Biochemist: The target is acyl carrier protein from Rhodococcus: MQTLNAQDVVRVRTVLEKFGKLPVPVESIDEAADLYDSGLTSHASVNVMIALEDEFDVEFPDTMLQKSTFGSINAIAAAIAQLTD

The starting nanobody, numbered sequentially, is: QLQLVESGGGLVQAGGSMRLSCAASGTLTVLLYGWHRQAPGKQRELVAKIVDDLTSYDDSVKGRFTISRDNTKNTVYLQMNSLKVEDTAVYYCAAITDEGWGLDYWGQGTQVTVSS

Predicted starting complex, target first:
């Protein structure tokens, strides 16, 4: 399993706070929790995807442009770690 | 349903400019519009995408290409400036909709040929 360091996970949480439109503070969301169950909409998830590309200077390939890639903080971190490796 | 139709391609000299259009029609809400391209012998690659006011570009086109949209016409544009021979490809418009999260809707493509 690829993971980001703790500071990069904070960057992921910051993007979710700014763009996720979540009804609860992102700090209250466990890293393994399903973000869609936590209130992430399909519209917000696509905005989060683009914001993550800008934050980490990466481009998600077509194979990662799917709902599960953004399903939890852990999933996002794993995807970004793979792209920044 | 959603249909995407590209237009505006053709032949252009290196250093020139061209604007592609992608007209969308149908009842689905589009979450993301993307422009992809496929050069001969290469895999299709993402060039640019737009969600609301947020845009993202492949590094090879940053500063030269601009994606934009006109919601009154349900049309997305790709303005291509400072064109290079390497930009020669078939350009496809693609969309992610609120029906399903995936690039399930594609146009038929428009050829862009950049001559030296």
């Amino acid at each position: 399993m690829q993971t980001l360091n703790a500071q990069d996970v904070v960057r992921v949480r910051t993007v979710l706070e700014k763009f996720g439109k979540l009804p609860v503070p992102v700090e209250s969301i466990d890293e393994a929790a399903d973000l869609y169950d936590s209130g992430l909409t399909s519209h917000a998830s696509v905005n989060v995807m683009i914001a993550l590309e800008d934050e980490f200077d990466v481009e998600f390939p077509d194979t990662m442009l799917q709902k599960s890639t953004f399903g939890s903080i852990n999933a996002i971190a794993a995807a970004i770690a793979q792209l920044t490796d | 349903q959603l249909q995407l139709v590209e237009s505006g391609g053709g032949l252009v000299q290196a250093g020139g400019s061209m604007r592609l259009s992608c007209a969308a029609s149908g009842t689905l809400t589009v979450l993301l519009y993307g422009w992809h391209r496929q050069a001969p012998g290469k895999q299709r690659e993402l060039v640019a995408k737009i969600v609301d006011d947020l845009t993202s570009y492949d590094d090879s086109v940053k500063g030269r290409f601009t994606i934009s949209r006109d919601n009154t016409k349900n049309t997305v544009y790709l303005q291509m400036n400072s064109l290079k021979v390497e930009d020669t490809a078939v350009y496809y418009c693609a969309a992610i909709t609120d029906e399903g999260w995936g690039l399930d809707y594609w146009g038929q493509g428009t050829q862009v040929t950049v001559s030296s």

Structural biologist: All structures and binding effects here are computed rather than measured.

Biochemist: The binder's Leu103 grazes target Asp62 and Leu65. How does predicted affinity change with tyrosine in its place?

Structural biologist: It holds steady, so the starting design remains the parent, our best so far. Tyrosine rests against target Leu65 without evident benefit.

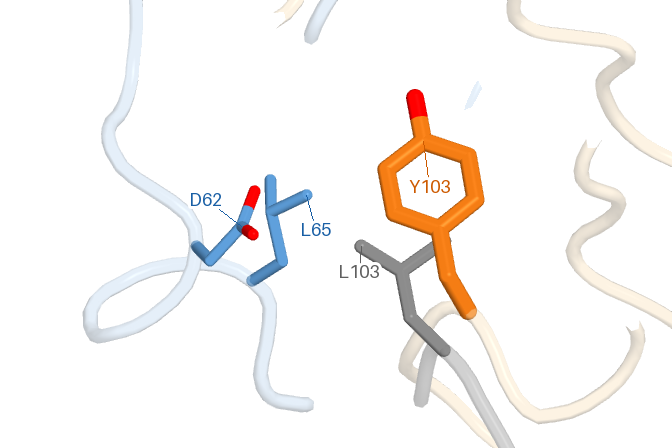
Tyrosine (orange) in place of binder Leu103 (gray), with target Asp62 and Leu65 (blue). Dashes in these pictures mark polar contacts in a single prediction; the text counts only contacts that most of the models share.

Biochemist: Binder Leu31 contacts target Ser42, His43 and Val46; binder Val51 contacts target Val46, Asn47 and Ile50, which binder Thr55 grazes. Is a mutant with lysine, histidine and leucine in their respective places stronger or weaker?

Structural biologist: Weaker in prediction, with no reliable pose. Polar groups may suit the surface around target Val46 poorly, but no mutation is isolated.

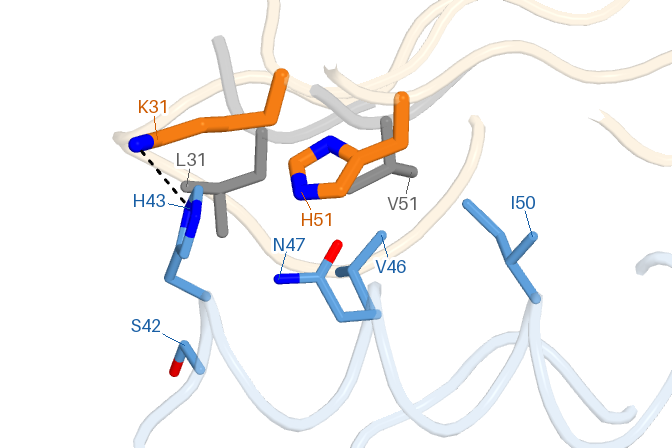
Binder His51 and Lys31, with target His43, Val46 and Ile50.

Biochemist: Evaluate glutamate in place of binder Lys49, histidine in place of Asp52 and methionine in place of Leu54.

Structural biologist: On the target, the lysine pairs with Glu53 and touches Met49 and Ile50, the aspartate hydrogen-bonds to His43 and Asn47, and the leucine meets Phe19, Asn47 and Ile50. Predicted affinity decreases. Placement is uncertain, though reversing a salt bridge's charge plausibly hurts.

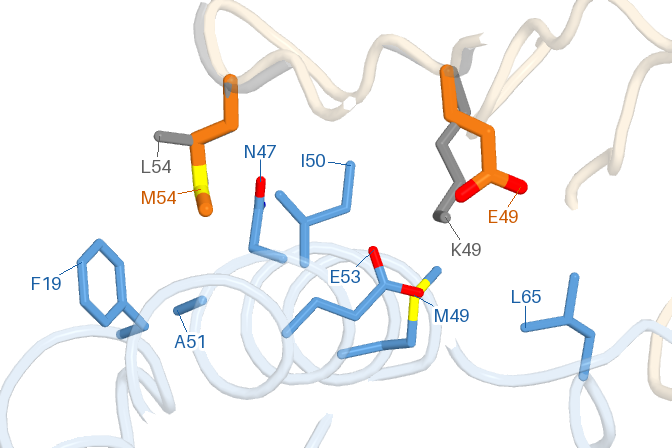
Binder Glu49 and Met54 overlaid on the parent's pose, with target Phe19, Ile50 and Glu53.

Biochemist: What happens with only arginine in place of the binder's hydrogen-bonding Asp52?

Structural biologist: Predicted affinity falls, and no clear pose emerges. A long cation probably cannot reproduce aspartate's bonds to target His43 and Asn47.

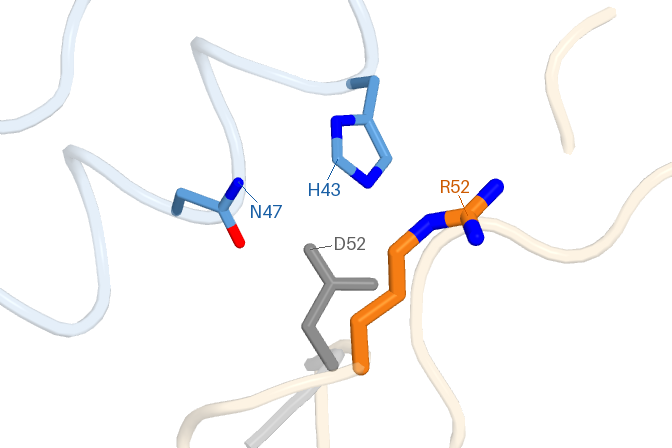
Arginine in place of binder Asp52, with target His43 and Asn47.

Biochemist: Is the binder stronger or weaker with tyrosine in place of Leu54, leucine in place of Trp101 and lysine in place of Leu103?

Structural biologist: The tryptophan covers target Ser42, Val46, Leu65, Gln66, Lys67 and Phe70, and hydrogen-bonds to Ser45. Neither: predicted binding is equivalent. Tyrosine touches target Ile50, leucine keeps Gln66 and Phe70, and lysine finds no steady partner. A new backbone hydrogen bond between binder Gly102 and target Leu65 may offset the losses.

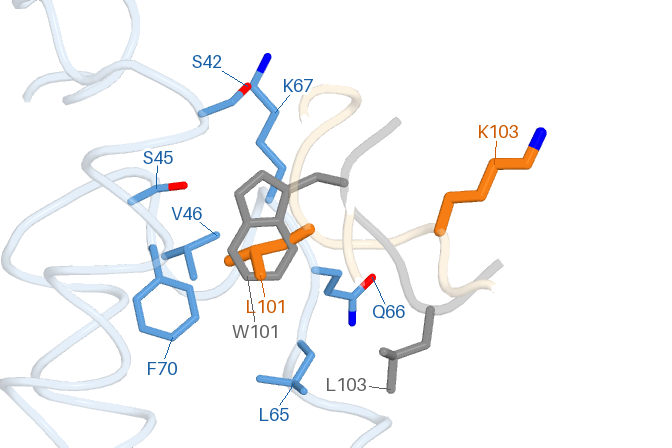
Binder Leu101 and Lys103, with target Leu65, Gln66 and Phe70.

Biochemist: Evaluate glutamate alone in place of binder Leu54, which meets target Phe19, Asn47 and Ile50.

Structural biologist: There is no discernible effect on predicted affinity. Of those contacts only Ile50 remains, suggesting the others are dispensable.

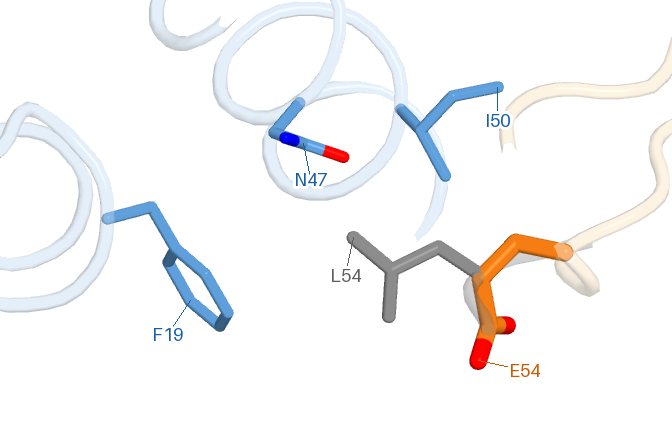
Glutamate in place of binder Leu54, with target Phe19, Asn47 and Ile50.

Biochemist: Around target His43 and Val46, what follows from arginine in place of binder Leu31, glutamate in place of Asp52 and threonine in place of Trp101?

Structural biologist: Predicted affinity falls. Lost hydrophobic surface could contribute, but there is no dependable pose to interpret.

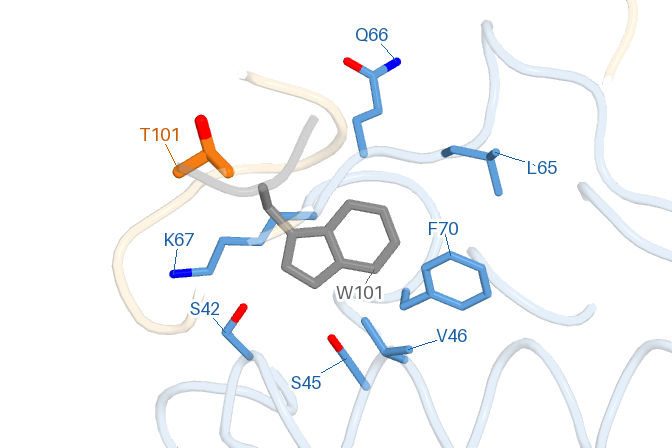
Threonine in place of binder Trp101, with target Val46, Leu65 and Phe70.

Biochemist: Is leucine in place of binder Val51, against target Val46, Asn47 and Ile50, stronger or weaker?

Structural biologist: Weaker, as modelled, with no settled pose. Both residues are hydrophobic, so space may be tight.

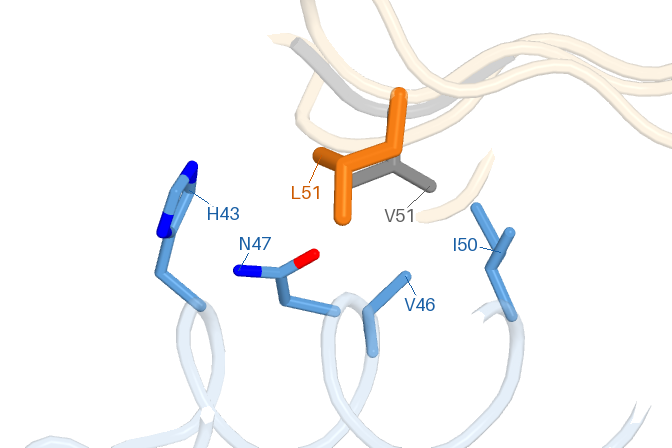
Leucine in place of binder Val51, with target Val46, Asn47 and Ile50.

Biochemist: Evaluate valine in place of binder Lys49, the partner of target Glu53.

Structural biologist: Computed affinity decreases. The pose is uncertain, but losing the salt bridge is a likely cause.

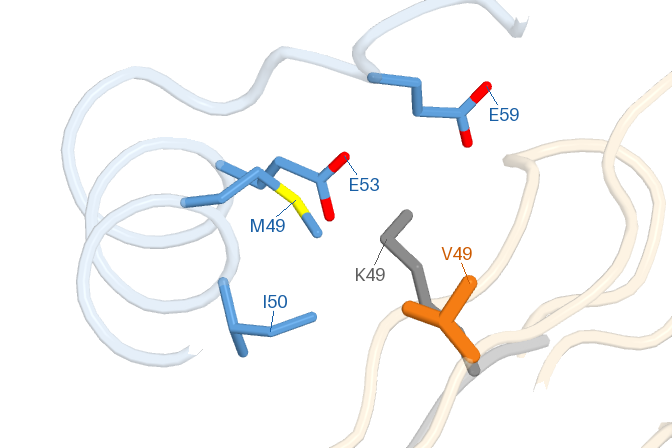
Valine in place of binder Lys49, with target Met49, Ile50 and Glu53.

Biochemist: Binder Ser56 hydrogen-bonds to target Glu53. What happens with threonine there, plus isoleucine in place of binder Leu31 and glutamate in place of Val51?

Structural biologist: Predicted affinity falls, without a trustworthy pose. Burying a charge against target Val46 and Ile50 may be costly.

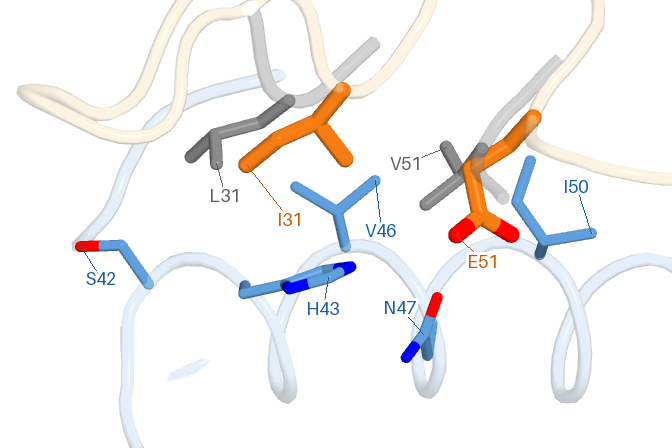
Binder Glu51 and Ile31, with target His43, Val46 and Ile50.

Biochemist: Binder Leu31, Val51 and Trp101 all touch target Val46. With tyrosine, alanine and methionine in their respective places, is the mutant stronger or weaker?

Structural biologist: Far stronger in prediction, and it becomes the parent. Tyrosine keeps target Ser42, His43 and Val46, alanine touches only Ile50, and methionine spans Val46, Leu65, Gln66, Lys67 and Phe70. Binder Leu32 now reaches target Ile50. Smaller side chains at 51 and 101 may allow a closer fit, but the three mutations share the credit.

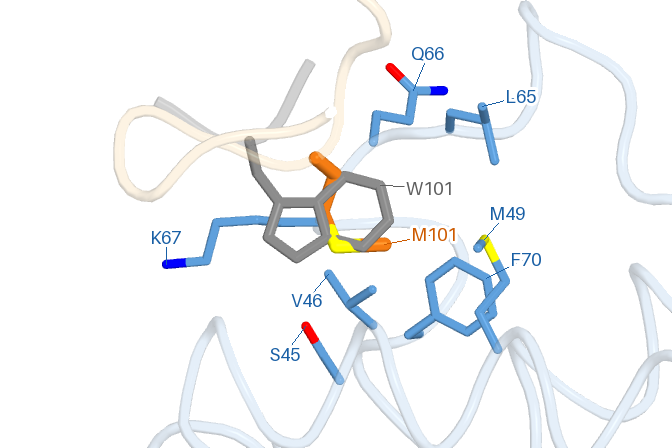
Methionine in place of binder Trp101, with target Val46, Met49 and Phe70.

Biochemist: Evaluate arginine in place of binder Ser56, which now only brushes target Ile50 and Glu53.

Structural biologist: Predicted affinity increases greatly, making this the parent. Arginine lies along target Ile50, Glu53 and Asp54, hydrogen-bonds to the Glu53 backbone and forms salt bridges with Asp54 and Asp57. Its reach and charge appear to suit this acidic patch.

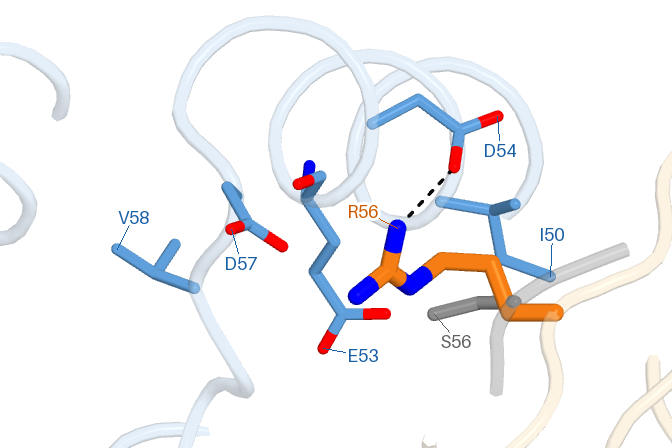
Arginine in place of binder Ser56, with target Glu53, Asp54 and Asp57.

Biochemist: Around target His43 and Asn47, what follows from threonine in place of binder Tyr31, isoleucine in place of Asp52 and aspartate in place of Leu54?

Structural biologist: Predicted affinity falls. Threonine keeps tyrosine's partners, but isoleucine loses both hydrogen bonds, and the new aspartate sits near the target's own Asp54. These costs may outweigh hydrogen bonds gained elsewhere.

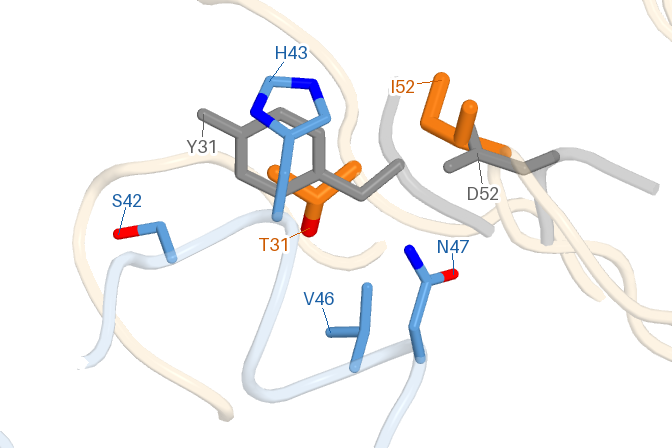
Binder Thr31 and Ile52, with target Ser42, His43, Val46 and Asn47.

Biochemist: Is the binder stronger or weaker with leucine in place of Lys49, threonine in place of Leu54 and threonine in place of Met101?

Structural biologist: The parent's residues engage target Glu53, Phe19 and Phe70 respectively, among others. The mutant is predicted to be far weaker, with no convincing pose. It probably sacrifices both a salt bridge and hydrophobic packing.

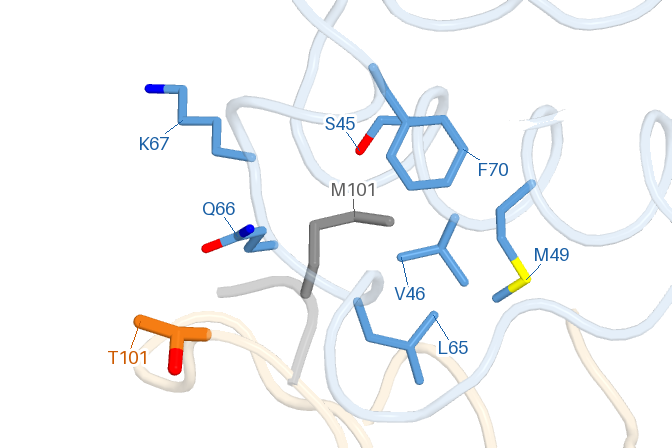
Binder Thr101 overlaid on the parent's pose, with target Val46, Met49 and Phe70.

Biochemist: Evaluate methionine in place of binder Thr55, which skims target Asp54.

Structural biologist: Computed affinity shows no discernible change. Methionine only brushes target Ile50 and Asp54, suggesting a peripheral position.

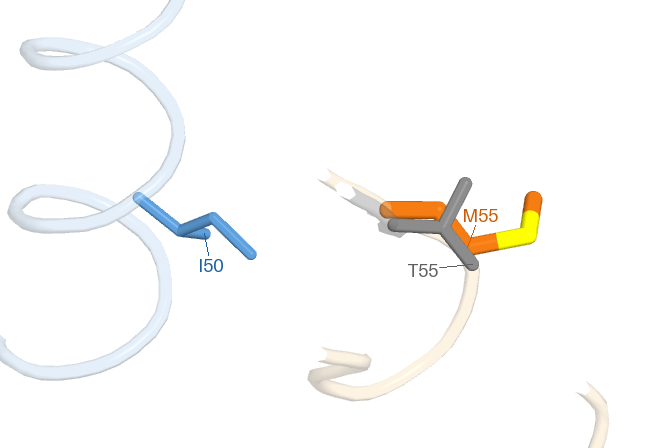
Methionine in place of binder Thr55, with target Ile50.

Biochemist: What happens with methionine in place of binder Tyr33, which lacks a steady target contact?

Structural biologist: Predicted affinity holds steady. Methionine finds no lasting partner either.

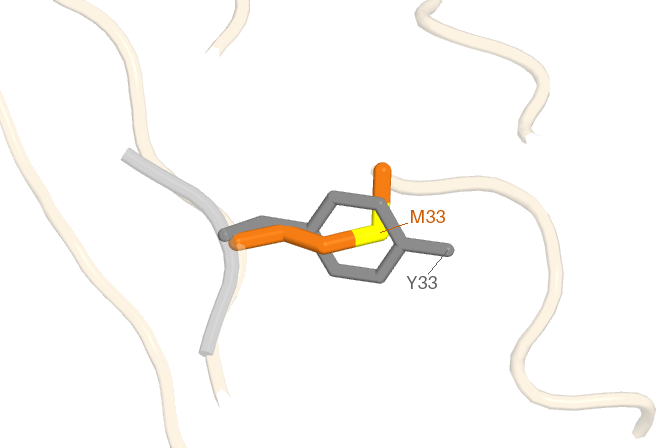
Methionine in place of binder Tyr33, with no target residue close enough to draw.

Biochemist: Is alanine in place of binder Arg56, the partner of target Asp54 and Asp57, stronger or weaker?

Structural biologist: Weaker, by prediction. Alanine merely grazes target Ile50, and the salt bridges and backbone hydrogen bond vanish, supporting their importance.

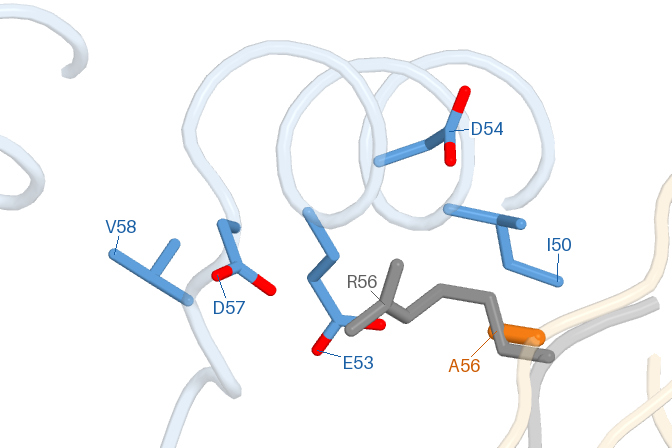
Alanine in place of binder Arg56, with target Ile50, Asp54 and Asp57.

Biochemist: Which design is best overall?

Structural biologist: The parent carrying Tyr31, Ala51, Arg56 and Met101, predicted to bind far better than the start: QLQLVESGGGLVQAGGSMRLSCAASGTLTVYLYGWHRQAPGKQRELVAKIADDLTRYDDSVKGRFTISRDNTKNTVYLQMNSLKVEDTAVYYCAAITDEGMGLDYWGQGTQVTVSS

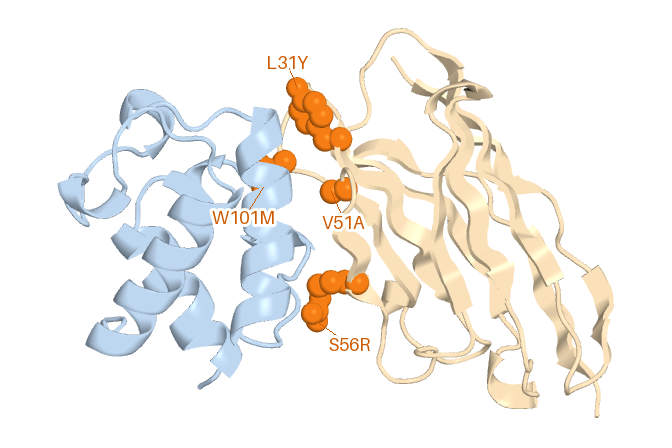
The final complex, with the target pale blue, the binder pale orange and mutated side chains as orange spheres.

Biochemist: What does this target want from a binder?

Structural biologist: The predictions favor long cations at binder positions 49 and 56, facing target Glu53, Asp54 and Asp57, and aspartate at binder 52, bonding to target His43 and Asn47. Over target Val46, Ile50 and Phe70, they favor a combination: an aromatic at binder 31, a small residue at 51 and a flexible hydrophobe at 101. Binder positions 33, 54, 55 and 103 tolerate the single mutations tried. The predictions argue against bulk or charge at 51, replacing Asp52, and removing either positive charge.